# Designing an antibody Fv against a Frankia anti-sigma factor antagonist

The target is the anti-sigma factor antagonist from Frankia: MEPSVRVEVIGREAIVVHPVGDIDYSSLDPLREALLDARVAGVRDIVVDLAQVSFLDSQGLAVILFAHQRQRSAGGRLALRNLNEDAYRLLHVTNLTSVIEVDHGSAAAASGLATRRGA

The starting Fv, numbered sequentially along each chain: VH: QVQLQQSGAELVRPGTSVKVSCKASGYDFTEDIIQWIKQRPGQGLEWIGVIYPHDGDTDYNANFKGKATLTADKSSSIVYMQLSSLTSDDSAVYFCARGPPPIGLYLEYWGQGTTLTVSS VL: DVVMTQTPLSLPVSLGDQASISCSSSQSFDYDDGFYYLHWYLQKPGQSPKLLIYKASKRASGVPDRFSGSGSGTYFTLKISRVEAEDLGVYFCSQGWENTITFGGGTKLEIK

Modelled complex:
């Protein structure tokens, strides 16, 4: 899948960023630029929607974390949405599950956590 | 084929109001924002404000609050700028413009301009 | 308030000359990683402005490679390696910041 980023404007102070495909060293620049453009424009609230992301590595997570910190320093916020199981595990092993807000309805958490608790 | 087509020149009297239009085509009108720019004869460019056609929200340069009002008609893909209480200082060419989503930090597409002359 | 100052106000040239136009900002907008949101436009007589350079150094679509932008911090330069007749007009710099746009006063590039 070719890497790309789609931006959805929901208001003067809020956007949803939709990266598509693999987010790794060779393909993370569109995501980095979209997040930086939003901060420069004074967008306060950013949601990064990972529903169409097939792969996210530590380099991609570092870009998201840097953008999260930059937004918080400016009085705004950045949240993740629709994490798959691998993305959620990456957040866990990097100790970022309590740092970056995860929006309700994550794909990795859809019904699976509730049904697997008896395991 | 992004195009911004503006309404024609206006000759108006001081103290009146005028409404200038900007019709967008060649893209999804609700995906981007529209900026308005003023240029007085022989002078530079001055940012007026921005409208978000998706929800009609706006933001204005402080110098144009109370002077300019931006609105959008999603069904026709037209943005309007109304200028009120006109004086000779309002005589200028007015442009609508847009940049790439989400934000329009740089203006890639410009309308042809609308010349406004305020004459007593 | 961000103030953008362009120099010179008028730049007389001969066709084929190299030209250089400067833009300074009263405030630096550093966002880390070296990107600067400084843009250049050309307005020919009777026309709308046209984007030439965005983010200090990136050429817009269809802009010839004789145009180049550079700079950092508060000082930026647009260069034209060989001026052609179609390059004559008024050049504006601009900076976007927190949903506002500020323009420089313009530099008129004209024939000697």
């Amino acid at each position: 899948m070719e890497p790309s980023v789609r931006v959805e404007v929901i208001g003067r102070e809020a956007i949803v960023v939709h990266p598509v495909g693999d987010i790794d060293y060779s393909s993370l620049d569109p995501l980095r630029e979209a997040l930086l453009d939003a901060r420069v424009a004074g967008v306060r609230d950013i949601v990064v929607d990972l529903a169409q992301v097939s792969f996210l590595d530590s380099q991609g997570l570092a870009v998201i974390l840097f953008a999260h910190q930059r937004q918080r320093s400016a009085g705004g916020r950045l949240a993740l949405r629709n994490l798959n199981e691998d993305a959620y595990r990456l957040l866990h092993v990097t100790n970022l599950t309590s740092v970056i807000e995860v929006d309700h309805g994550s794909a990795a958490a859809a019904s699976g956590l509730a049904t697997r608790r008896g395991a | 084929q992004v195009q911004l087509q503006q309404s024609g020149a206006e000759l108006v009297r001081p103290g009146t109001s005028v409404k200038v239009s900007c019709k967008a085509s060649g893209y999804d009108f609700t995906e981007d924002i529209i900026q308005w720019i003023k240029q007085r004869p022989g002078q530079g460019l001055e940012w007026i404000g921005v409208i978000y056609p998706h929800d009609g929200d706006t933001d204005y340069n402080a110098n144009f609050k109370g002077k300019a009002t931006l609105t959008a008609d999603k069904s026709s893909s037209i943005v309007y700028m109304q200028l009120s209480s006109l004086t000779s200082d309002d005589s200028a060419v007015y442009f609508c413009a847009r940049g790439p989503p989400p934000i329009g930090l740089y203006l890639e597409y410009w309308g042809q301009g609308t010349t406004l002359t305020v004459s007593s | 308030d961000v103030v953008m100052t362009q120099t010179p106000l008028s730049l007389p040239v001969s066709l084929g000359d190299q030209a250089s136009i400067s833009c300074s900002s009263s405030q630096s907008f550093d966002y880390d990683d070296g990107f600067y949101y400084l843009h250049w436009y050309l307005q020919k007589p009777g026309q709308s402005p046209k984007l030439l350079i965005y983010k200090a150094s990136k050429r817009a679509s269809g802009v010839p490679d004789r145009f180049s932008g550079s700079g950092s911090g508060t000082y930026f330069t647009l260069k034209i390696s060989r001026v052609e007749a179609e390059d004559l007009g008024v050049y504006f710099c601009s900076q976007g910041w927190e949903n506002t746009i500020t323009f420089g006063g313009g530099t008129k590039l004209e024939i000697k």

All structures and binding effects described here are computed predictions, not measurements.

## Trial 1

The heavy p.Pro102Val / light p.Glu98Ala variant looks, in prediction, like neither a better nor a worse binder than the incumbent, which is the starting design. In CDR-H3, valine keeps the proline's contact with target Val7 and also reaches target Asp37. In CDR-L3, alanine gives up the glutamate's salt bridge to target Arg39 but retains the backbone hydrogen bond to target Val40. A gain may offset a loss, or both may be small. Neither replacement is kept.

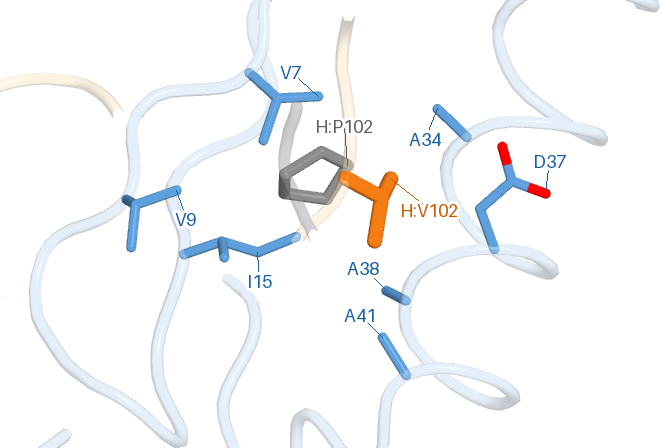
Heavy p.Pro102Val near target Val7 and Asp37, with the old side chain gray, the new one orange and target residues blue. Throughout, dashed lines are the polar contacts of just the one model drawn; the description keeps to bonds found in a majority of the models.

## Trial 2

For the heavy p.Asp55Tyr / light p.Glu98Ile variant, we'd expect binding to be far weaker than the incumbent's. Heavy Asp55, in CDR-H2, only grazes target Ile10 and Gly11, while light Glu98 pairs with target Arg39. The variant cannot be placed reliably, so its contacts are unknown. Since Trial 1 tolerates losing the same charge, the bulk of tyrosine or the branching of isoleucine is a likelier cause. The incumbent stays.

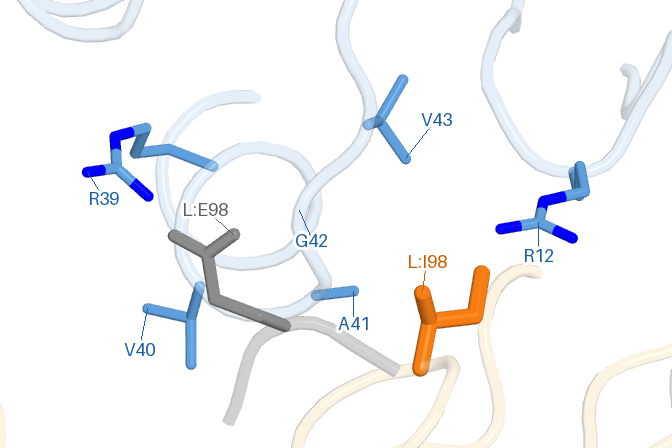
Light p.Glu98Ile, laid onto the incumbent's pose beside target Arg39, Val40 and Ala41.

## Trial 3

One would expect the heavy p.Tyr52Phe / light p.Tyr31Asp variant to bind the target about as tightly as the incumbent. Without its hydroxyl, heavy residue 52 in CDR-H2 still rests against target Arg12 but leaves Val9 and Gly11. In CDR-L1, light Tyr31 lies against target Arg39 and Val40, whereas the shorter aspartate merely brushes Leu36. The lost contacts seem dispensable in this combination, but the pair is not carried forward.

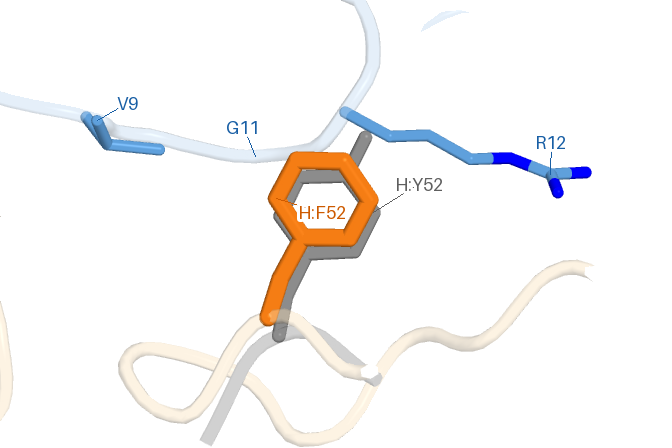
Heavy p.Tyr52Phe beside target Val9, Gly11 and Arg12.

## Trial 4

Following light p.Tyr31Ser / light p.Lys58Val, the complex is predicted to be far less stable than the incumbent's. Serine removes the ring that meets target Arg39 and Val40, and valine removes the CDR-L2 charge that pairs with target Glu33. No dependable pose emerges. Because Trial 3 tolerates losing that ring, suspicion falls on the lost lysine, though this pair cannot separate the two effects. Both replacements are dropped.

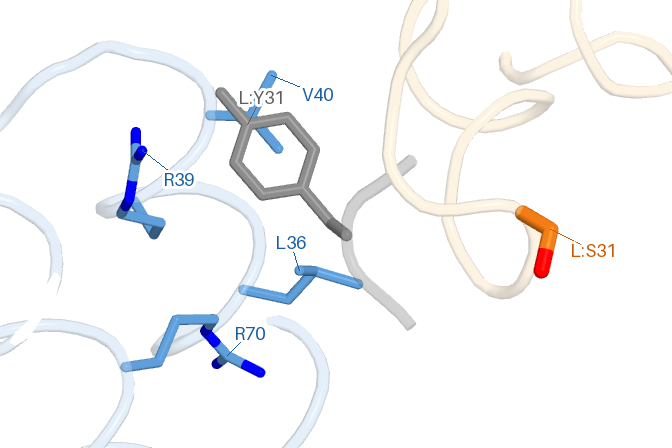
Light p.Tyr31Ser, superimposed on the incumbent's pose near target Leu36, Arg39 and Val40.

## Trial 5

The light p.Asp32Glu variant looks, as modelled, like a better binder than the incumbent. Aspartate at this CDR-L1 position makes no lasting contact. Glutamate, one methylene longer, lies against target Leu36 and forms a salt bridge with target Arg70, so the gain plausibly comes from giving the same charge more reach. Elsewhere, heavy Asp57 gains a salt bridge to target Arg12, and heavy Pro102 meets target Val9. This variant becomes the incumbent.

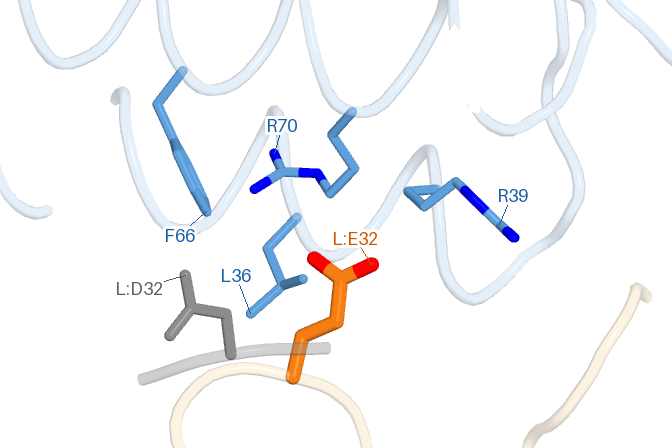
Light p.Asp32Glu with target Leu36, Arg39, Phe66 and Arg70.

## Trial 6

For the heavy p.Thr58Tyr / light p.Trp97Tyr variant, we'd expect binding to be on par with the incumbent's. In CDR-H2, heavy residue 58 trades a backbone hydrogen bond to target Arg12 for a glancing contact. In CDR-L3, either aromatic side chain only skims target Val40. CDR-H3 gains some packing and loses some. Neither tyrosine finds a substantial partner, which may explain the even result, and the incumbent stays.

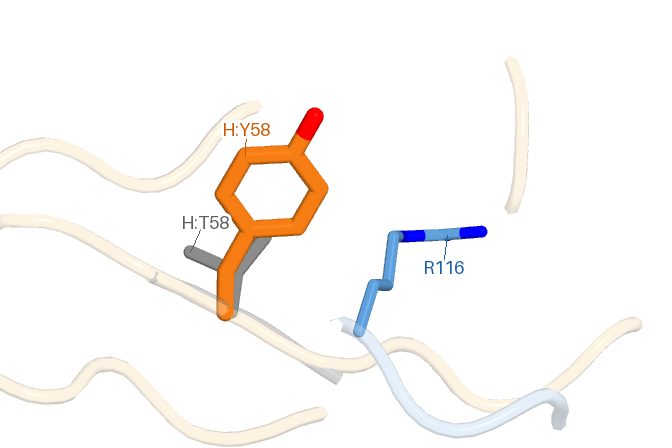
Heavy p.Thr58Tyr near target Arg116, with the old binder laid onto the new pose.

## Trial 7

One would expect the heavy p.Asp57Tyr / light p.Glu98Thr variant, compared with the incumbent, to bind the target far more weakly. Heavy Asp57 in CDR-H2 pairs with target Arg12, and light Glu98 with target Arg39. Neutral side chains cannot make these salt bridges, and the variant has no trustworthy pose. Losing both charges may be too much, or the new shapes may fit poorly: threonine is beta-branched, like the isoleucine of Trial 2. Neither replacement is kept.

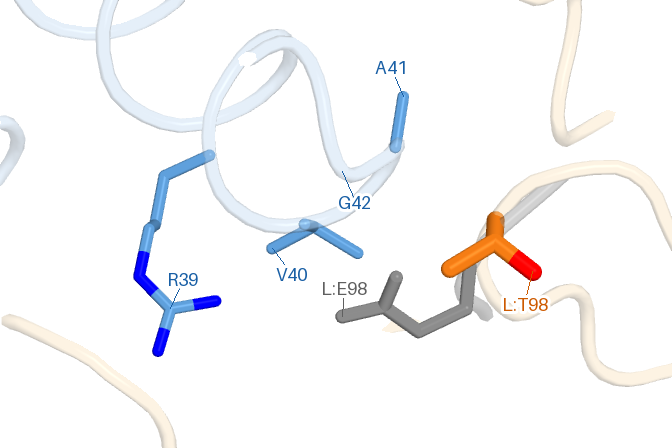
Light p.Glu98Thr with target Arg39, Val40, Ala41 and Gly42.

## Trial 8

Following light p.Glu98Gly, the modelled complex is less stable than the incumbent's. The backbone hydrogen bond to target Val40 survives, but the salt bridge to target Arg39 disappears and CDR-H3 packing shifts. The charge probably contributes, yet alanine also lacks it and is tolerated in Trial 1. Heavy Val102 may compensate there, or glycine may carry an extra cost by loosening the loop. Light Glu98 stays.

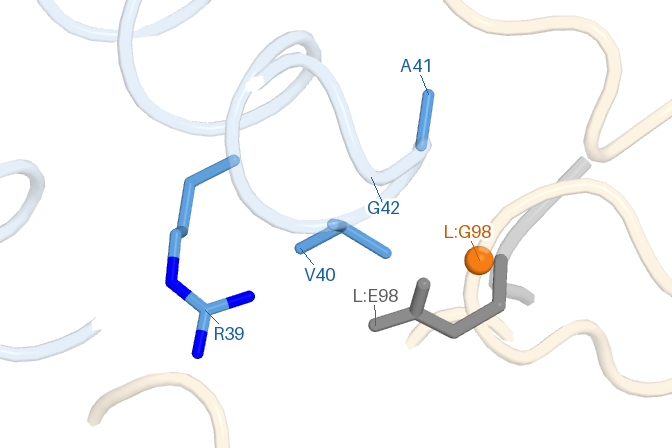
Light p.Glu98Gly beside target Arg39 and Val40.

## Trial 9

The heavy p.Leu105Gln / light p.Tyr37His variant looks, in prediction, like a far worse binder than the incumbent. Heavy Leu105 in CDR-H3 covers target Asp37, Val40 and Ala41. Light Tyr37 in CDR-L1 covers target Leu36, Asp37 and Val40 and hydrogen-bonds to that aspartate. The variant's position is too uncertain to give contacts, but polar glutamine and smaller histidine plausibly suit this largely nonpolar helical patch poorly. Neither can be blamed alone, and both are dropped.

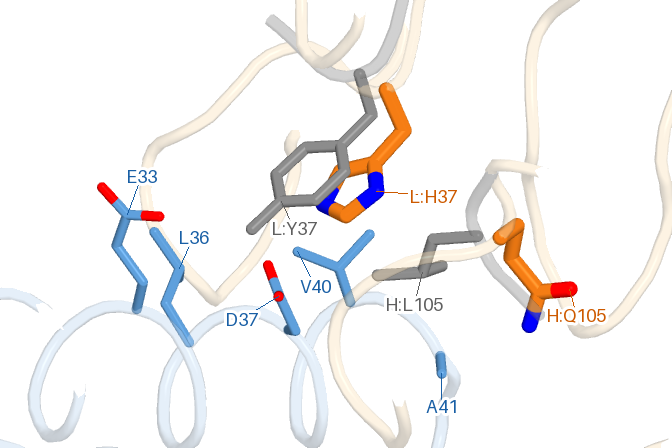
Heavy p.Leu105Gln / light p.Tyr37His, laid onto the incumbent's pose near target Leu36, Asp37, Val40 and Ala41.

## Trial 10

For the light p.Phe35Tyr variant, we'd expect binding to be on par with the incumbent's. Either ring at this CDR-L1 position rests on target Leu36, and the added hydroxyl gains no hydrogen bond to the target. Some CDR-H3 contacts are exchanged. The ring itself appears to do the work, and phenylalanine is retained.

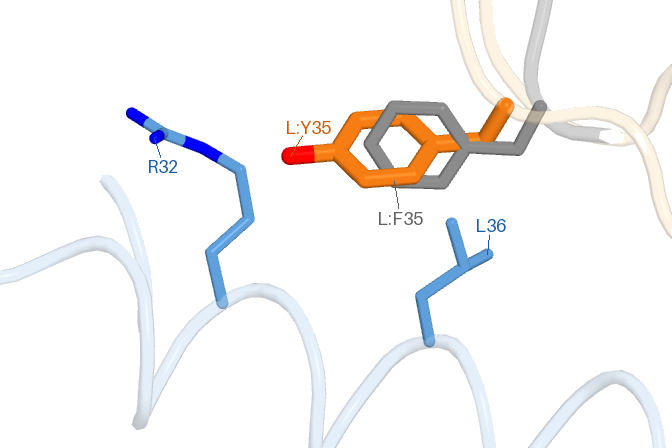
Light p.Phe35Tyr beside target Arg32 and Leu36.

## Trial 11

One would expect the heavy p.Ile103Leu / light p.Asn99Gly variant, compared with the incumbent, to bind the target more tightly. In CDR-H3, leucine keeps target Ala38 and Ala41, gains Asp37 and releases Ile15 and Val43. In CDR-L3, the backbone hydrogen bond from light residue 99 moves from target Ala41 to Val40.

Other light-chain contacts appear along that helix: light Phe35 meets target Glu33, light Trp97 meets target Arg39, and light Tyr37 hydrogen-bonds to the backbone of target Asp37. Meanwhile, heavy Asp57 and Thr58 lose their polar links to target Arg12. A closer fit to the helix may outweigh those losses, though neither replacement can claim the credit alone. Both enter the new incumbent.

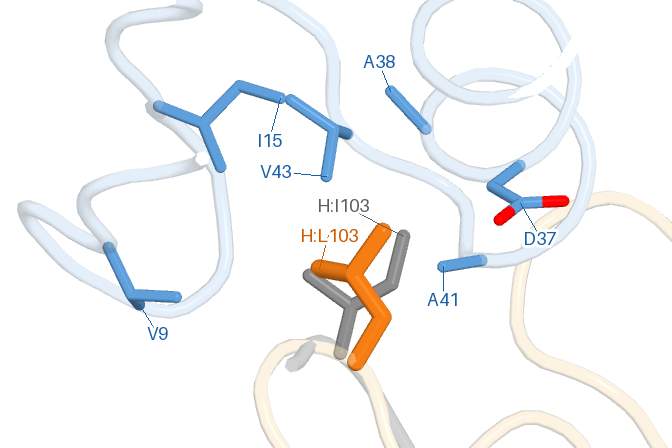
Heavy p.Ile103Leu among target Ile15, Asp37, Ala38, Ala41 and Val43.

## Trial 12

Following heavy p.Leu103Phe / light p.Lys58Arg, the complex is predicted to be more stable than the incumbent's. Phenylalanine keeps the leucine's contacts with target Asp37, Ala38 and Ala41 and recovers Ile15 and Val43, spanning a mostly hydrophobic patch where helix, strand and loop meet. Arginine preserves the lysine's salt bridge to target Glu33. Fuller packing is a plausible explanation, but the arginine may also contribute. Both replacements are carried forward.

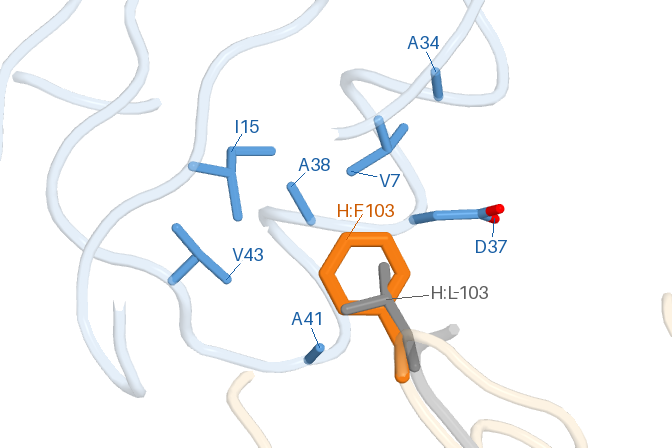
Heavy p.Leu103Phe among target Ile15, Asp37, Ala38, Ala41 and Val43.

## Trial 13

The light p.Tyr37Trp variant looks, as modelled, like a worse binder than the incumbent. Tryptophan still covers target Leu36, Asp37 and Val40 and hydrogen-bonds to the aspartate, but the tyrosine's bond to its backbone is gone. Light Glu32, Trp97 and Glu98 also lose packing, suggesting that the larger ring unsettles the surrounding fit. New links from light Glu98 to target Arg44 and from light Gly99 to target Ala41 apparently do not compensate. Tyrosine stays.

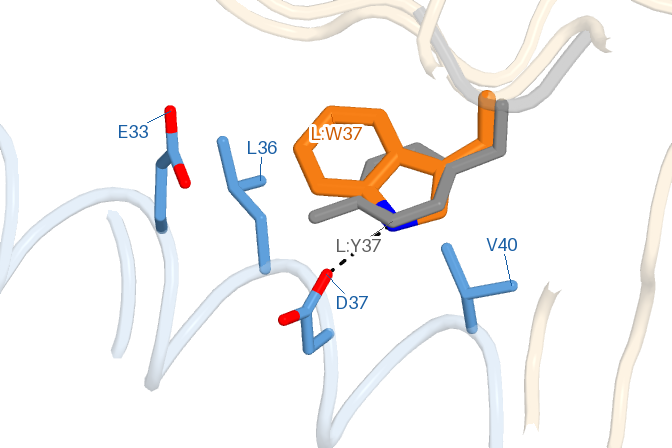
Light p.Tyr37Trp with target Glu33, Leu36, Asp37 and Val40.

## Trial 14

For the heavy p.Asp28Pro / light p.Arg58Ala variant, we'd expect binding to be weaker than the incumbent's. Heavy residue 28, in CDR-H1, has no persistent target contact in either form. Light Ala58 loses the salt bridge to target Glu33. Light Glu32 also loses its hold on target Leu36 and Arg70, which light Tyr31 now touches. The missing positive charge is the likelier cause, consistent with Trial 4, although proline could alter its own loop. Neither replacement is kept.

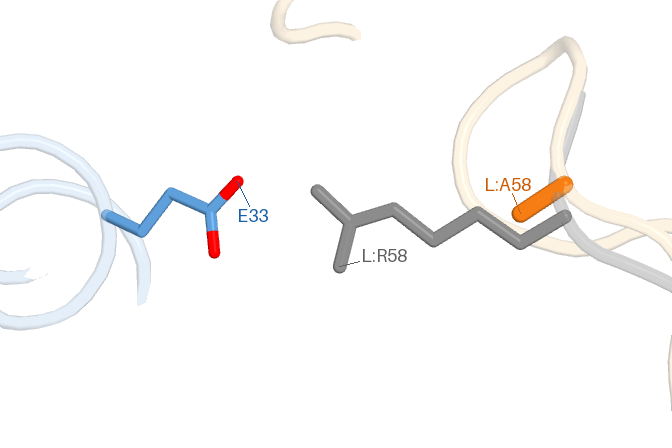
Light p.Arg58Ala beside target Glu33.

## What this target wants from a binder

The best design comes from Trial 12. It carries heavy p.Ile103Phe / light p.Asp32Glu / light p.Lys58Arg / light p.Asn99Gly, has a confidently modelled interface, and is predicted to bind far better than the start.

Its sequence: VH: QVQLQQSGAELVRPGTSVKVSCKASGYDFTEDIIQWIKQRPGQGLEWIGVIYPHDGDTDYNANFKGKATLTADKSSSIVYMQLSSLTSDDSAVYFCARGPPPFGLYLEYWGQGTTLTVSS VL: DVVMTQTPLSLPVSLGDQASISCSSSQSFDYEDGFYYLHWYLQKPGQSPKLLIYKASRRASGVPDRFSGSGSGTYFTLKISRVEAEDLGVYFCSQGWEGTITFGGGTKLEIK

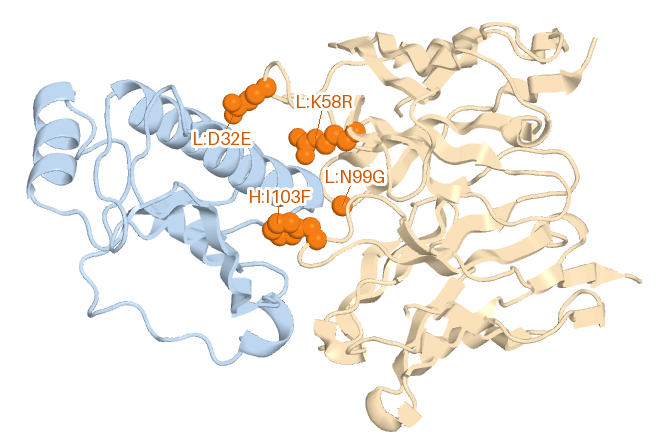
The whole final complex, with the target pale blue, the binder pale orange and the side chains that differ from the start as orange spheres.

The predictions favor a hydrophobic and aromatic core against the target helix running from Asp29 to Ala41. Heavy Phe103 reaches from that helix to target Ile15 and Val43, while heavy Leu105 and light Tyr37 share target Asp37 and Val40. Light position 37 favors tyrosine over tryptophan, whereas light position 35 accepts phenylalanine or tyrosine. Light Gly99, tested only with a partner, holds target Val40 through its backbone.

Around this core, they favor complementary charges with enough reach. Light Lys55 and Arg58 face target Glu33, and the lysine also pairs with target Asp37. Acidic side chains meet the target's arginines: in the final model, light Glu32 pairs with Arg32 and Arg70, light Glu98 with Arg39, and heavy Asp57 once again with Arg12.

The predictions argue against glycine at light position 98, against making heavy position 105 and light position 37 more polar together, and, on paired evidence only, against beta-branched residues at light position 98 or losing the positive charge at light position 58.